# Side-chain swaps in a minibinder against a DUF2004 protein

The target is a DUF2004 domain-containing protein from Chloroflexota.

Target sequence: MRANGVEPEDDGEGFEMNSRLTDELYEQLEEEVLGEKVVGLALWEESLADDEGNLPEADERQVFDLDLYLENNIYFELYGALFFADLDGEPLQGLDWIGTIVAELTDKGVWLDDIAATEEDELVLILSQDHQPKLYLSVGGWTLNEWDTLPDEE

Starting binder sequence: KTFVENIIEKIEKYPSRLAFVVAIFQKEYVTKEELKRLIEAIEEVIEYKEERKEEAEGEERERLEIIIENLENILEKLKDLLEELSQ

All structures and binding effects described here were predicted by computation, not measured.

1. The swaps T2→I and R17→H together ranked far below the starting design. Binder R17, in a loop, had lain against target W44, hydrogen-bonded to the E45 backbone and formed a salt bridge with D65. The shorter, largely neutral histidine kept only the backbone pairing with E45 and rested on E46. Near the binder's N-terminus, I2 exchanged target D148 and P151 for W147, and neighboring K1 lost its hydrogen bonds to D148. Either site could have caused the drop.

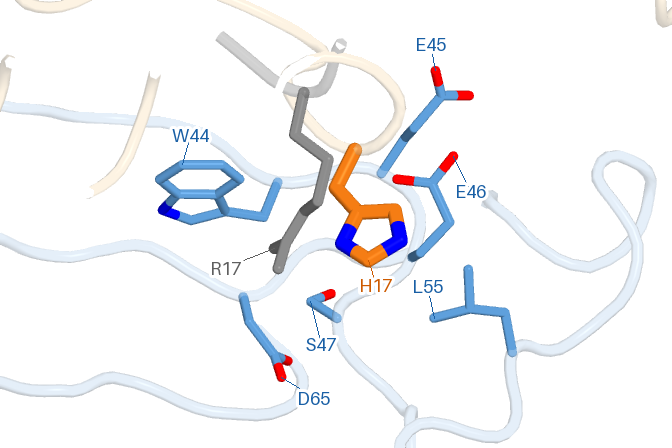
R17→H near target W44, E45, E46 and D65, with the old side chain gray, the new one orange and target residues blue. Here and below, any dashes link polar atoms that lie close in one sampled model; the text counts only contacts that most of the models share.

2. K1→P scored level with the starting design and was not kept. The binder's first residue still paired with target D148, backbone to backbone, although a further hydrogen bond to that residue disappeared. The lysine side chain seemed to contribute little.

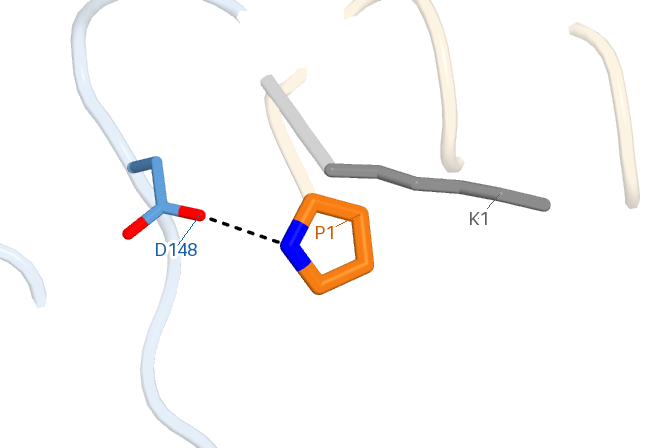
K1→P beside target D148.

3. With A19→K, the variant ranked lower. A19, in the binder's strand, had hydrogen-bonded to the backbone of target L43 while its methyl group touched L43 and F64. Lysine reached E45, F64 and L95 but lost the pairing with L43, and binder I7 and R17 came away from W44. A long, charged side chain probably fitted poorly where the two backbones met.

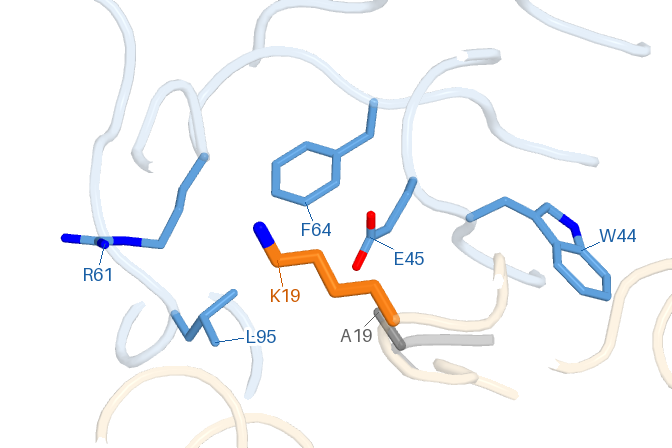
A19→K near target W44, E45, F64 and L95, with the old binder laid onto the new pose.

4. A variant carrying N6→W and E28→L scored far below the starting design. N6, in the binder's first helix, had hydrogen-bonded to target Y69, while E28, in a loop, had only grazed T149 and L150. The new complex could not be modelled reliably, so its contacts offered no explanation. Tryptophan may have been too bulky, but its effect was not separated from that of the leucine.

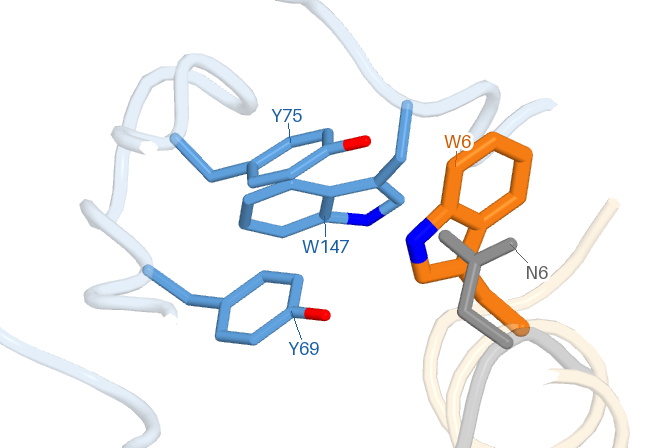
N6→W near target Y69, Y75 and W147.

5. E5→D with I24→Y left the ranking about where it was, and neither was retained. In the first helix, the shorter D5 gave up a marginal contact with target P151. In the loop after the strand, Y24 preserved the backbone pairing with target V39 and lay against K37 in place of V38. Binder R17 also lost its contacts with target W44 and D65 at no evident net cost, which suggested that they were not essential.

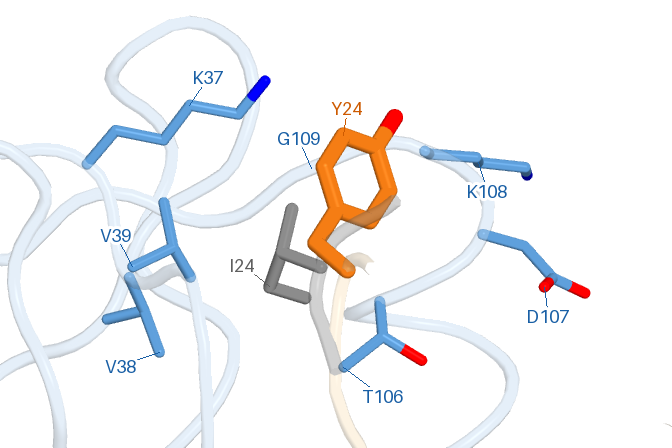
I24→Y near target K37, V38 and V39.

6. The pair R17→Y and F20→P ranked below the starting design. Binder F20 had paired with the backbone of target L43 and buried its ring against L43 and V102. Proline, which has no amide hydrogen to donate, touched only W44, and Y17 touched only E46. The binder shifted, and its A19 and V22 lost their backbone bonds to target L43 and L41. Disruption of the strand by proline was a plausible cause, though the tyrosine may have shared the blame.

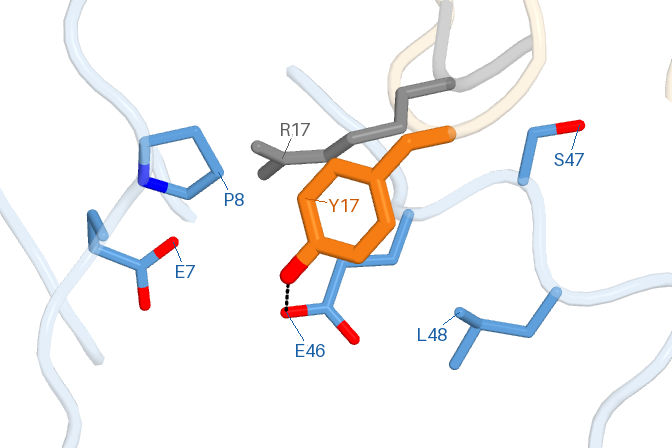
R17→Y near target E46, S47 and L48, with the old binder laid onto the new pose.

7. Combining I7→V and K10→E made no appreciable difference, and the starting design stayed in place. Both positions in the first helix still touched target W44, but the smaller valine no longer reached A42. Reversing the charge at position 10 removed the salt bridges to target D67 and E77. Those bridges appeared dispensable in this variant, unless the valine offset their loss.

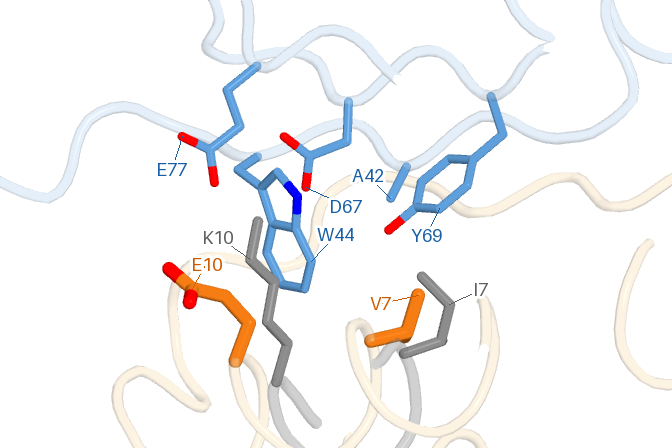
I7→V and K10→E near target A42, W44, D67 and E77.

8. N6→I ranked higher than the starting design and became the best design so far. Asparagine's hydrogen bond to target Y69 gave way to nonpolar contact with Y69, Y75 and W147. Binder I7 also settled against Y69, while leaving A42. These aromatic rings probably favored a compact hydrophobic side chain over an amide, which is costly to remove from water. The following variants all carried I6 unless it was itself swapped.

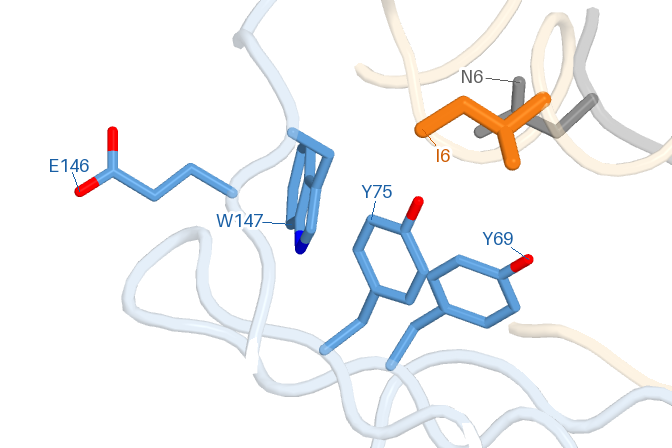
N6→I among target Y69, Y75 and W147.

9. F25→I and Q26→D scored on a par with the best design so far and were left out. Neither loop position held a lasting contact with the target before or after the swaps, consistent with their tolerance of a smaller hydrophobic group and an added charge.

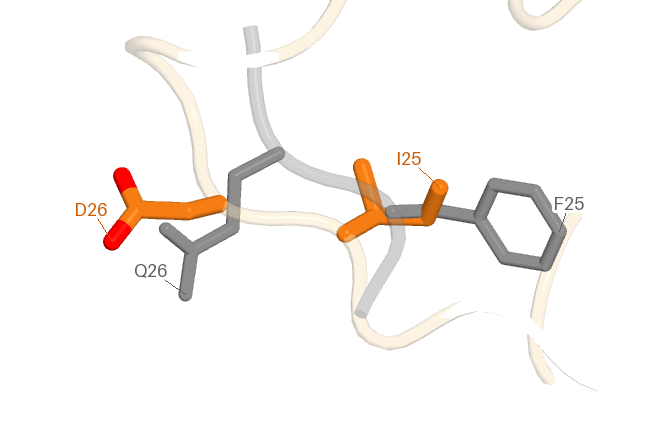
F25→I and Q26→D, with no target residue close enough to be drawn.

10. Pairing K1→P with F20→I brought no real change in rank, so neither was adopted. P1 again held the backbone of target D148. I20 no longer reached target V102, but it stayed against L43 and I98 and, unlike the earlier proline, preserved the backbone bond to L43. A hydrophobic residue suited to a strand seemed sufficient here, even without a ring.

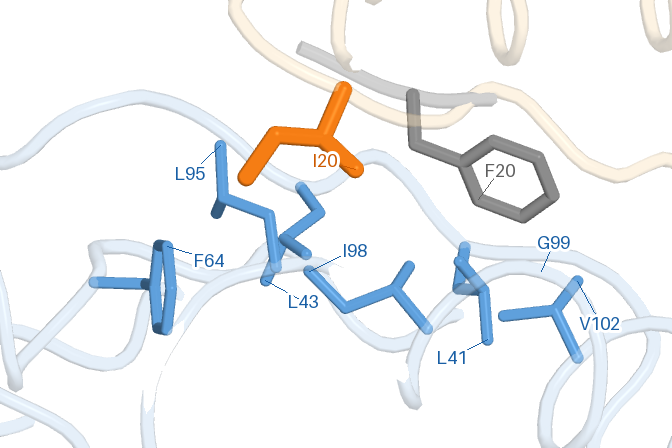
F20→I near target L43, I98 and V102.

11. I6→F together with E60→Y scored far below the best design so far. Phenylalanine touched the same target residues as isoleucine, Y69, Y75 and W147. In the binder's third helix, Y60 traded a salt bridge with target R61 for contact with L55. The salt bridges from binder K10 to target E77 and from binder R63 to target E45 also vanished. Crowding at position 6 would fit the earlier tryptophan result, but neither aromatic swap was tested alone, and losing E60 may have mattered.

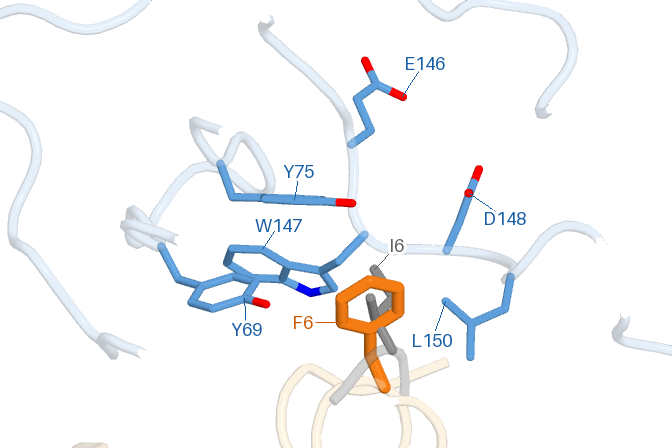
I6→F among target Y69, Y75 and W147.

12. The variant with S16→F and E34→G ranked lower than the best design so far. Loop position 16 only brushed target E45 with either side chain, and glycine removed a faint contact between the second helix and target L150. These small changes did not explain the decline. An exposed phenylalanine or a helix loosened by glycine might have been responsible.

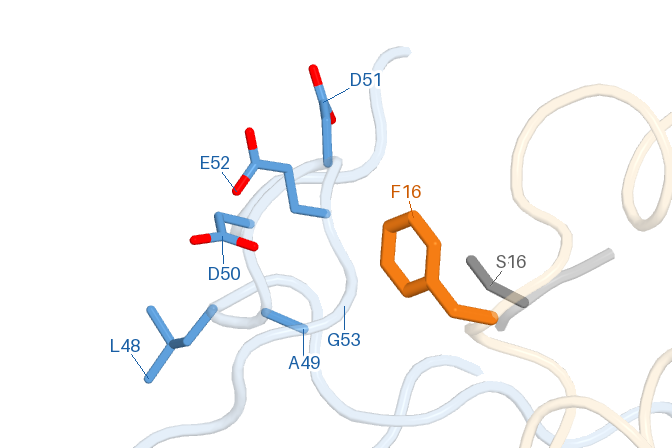
S16→F near the target stretch from L48 to G53.

13. K1→P, now alone on the I6 background, again scored about the same and was not carried forward. The backbone pairing with target D148 persisted, supporting the view that this end of the binder did not need a positive side chain.

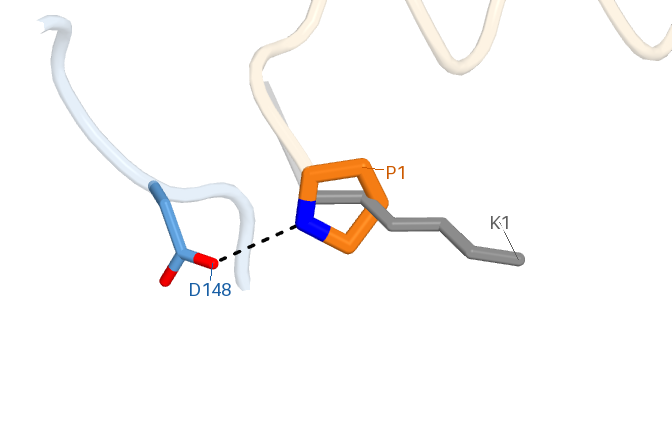
K1→P next to target D148.

14. After K10→H, the design scored below the best design so far. Histidine remained against target W44 but lost lysine's salt bridges to D67 and E77. That loss alone was an incomplete explanation, since glutamate had forfeited the same bridges without a penalty, albeit alongside I7→V and before I6 was present. The rigid ring may have fitted beside W44 less well than either flexible chain.

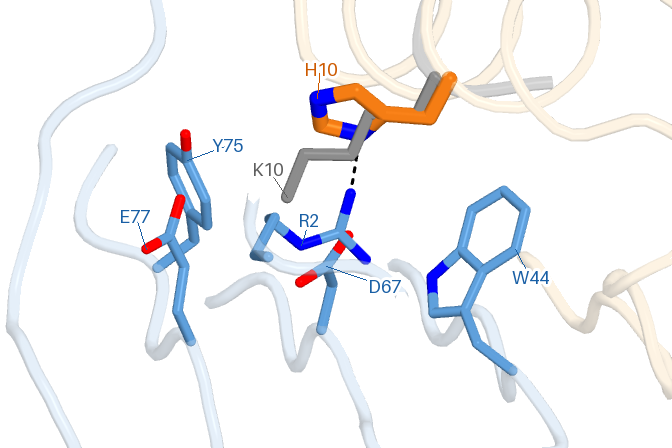
K10→H near target W44, D67 and E77.

15. A23→F with R63→Y ranked above the best design so far, and both swaps were kept. R63, in the third helix, had formed a salt bridge with target E45 and touched R61 and L95, placing its positive charge near that of R61. Tyrosine hydrogen-bonded to E45 and lay against E45, R61, F64 and L95, while binder R52 formed a salt bridge with E45, though it too sat near R61. In the strand, F23 made only light contact with target V39, G40, L105 and T106. A neutral ring with a hydroxyl plausibly suited the mixed polar and nonpolar patch at position 63, but the gain could not be assigned to either swap alone.

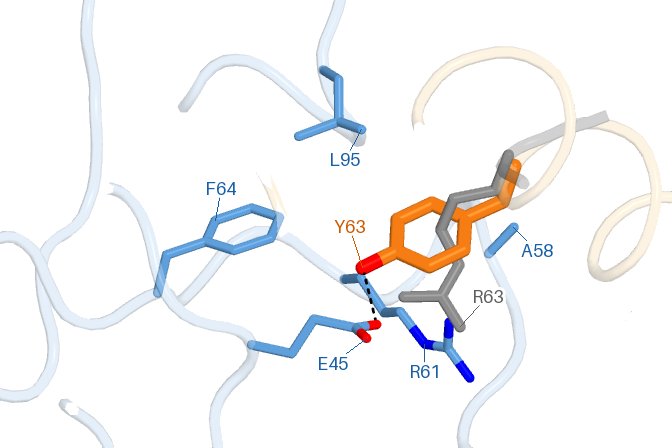
R63→Y among target E45, R61, F64 and L95.

The best design overall carried N6→I, A23→F and R63→Y. It ranked far above the starting design, and its interface was predicted with confidence.

Final binder sequence: KTFVEIIIEKIEKYPSRLAFVVFIFQKEYVTKEELKRLIEAIEEVIEYKEERKEEAEGEEREYLEIIIENLENILEKLKDLLEELSQ

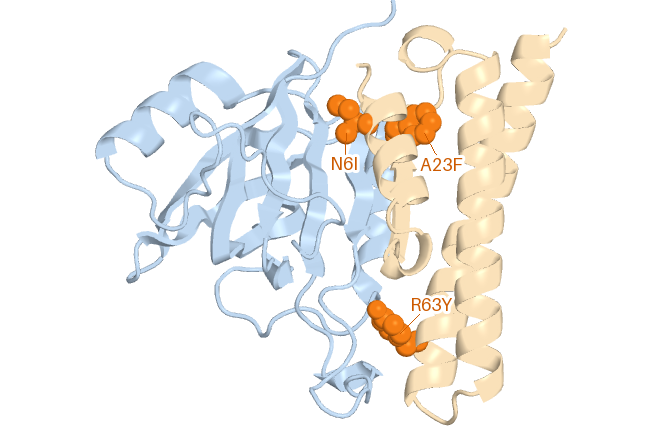
The final complex, with the target pale blue, the binder pale orange and the side chains that differ from the start as orange spheres.

The predictions favored a binder whose strand and flanking loops, through positions 17, 19, 20, 22 and 24, paired with the target backbone at E45, L43, L41 and V39. Small alanine was preferred to lysine at 19, and either phenylalanine or isoleucine served at 20. Variants that broke this pairing, with lysine at 19 or proline at 20, ranked lower, as did both that replaced R17, each alongside another swap.

Around the strand, the models favored hydrophobic cover for the target's aromatic residues. Binder F3, I6 and I7 covered the patch of Y69, Y75 and W147, with isoleucine at 6 the only gain traced to a single swap. Large rings there appeared only in much poorer double variants and warrant caution. Binder K10, I11 and L18 lay against target W44, with lysine preferred to histidine at 10. Tyrosine at 63, introduced with phenylalanine at 23, met target E45, F64 and L95, and binder K49, R52 and E60 supplied opposite charges to target E45 and R61. Positions 1, 5, 25 and 26 tolerated the swaps tried but offered no predicted gain.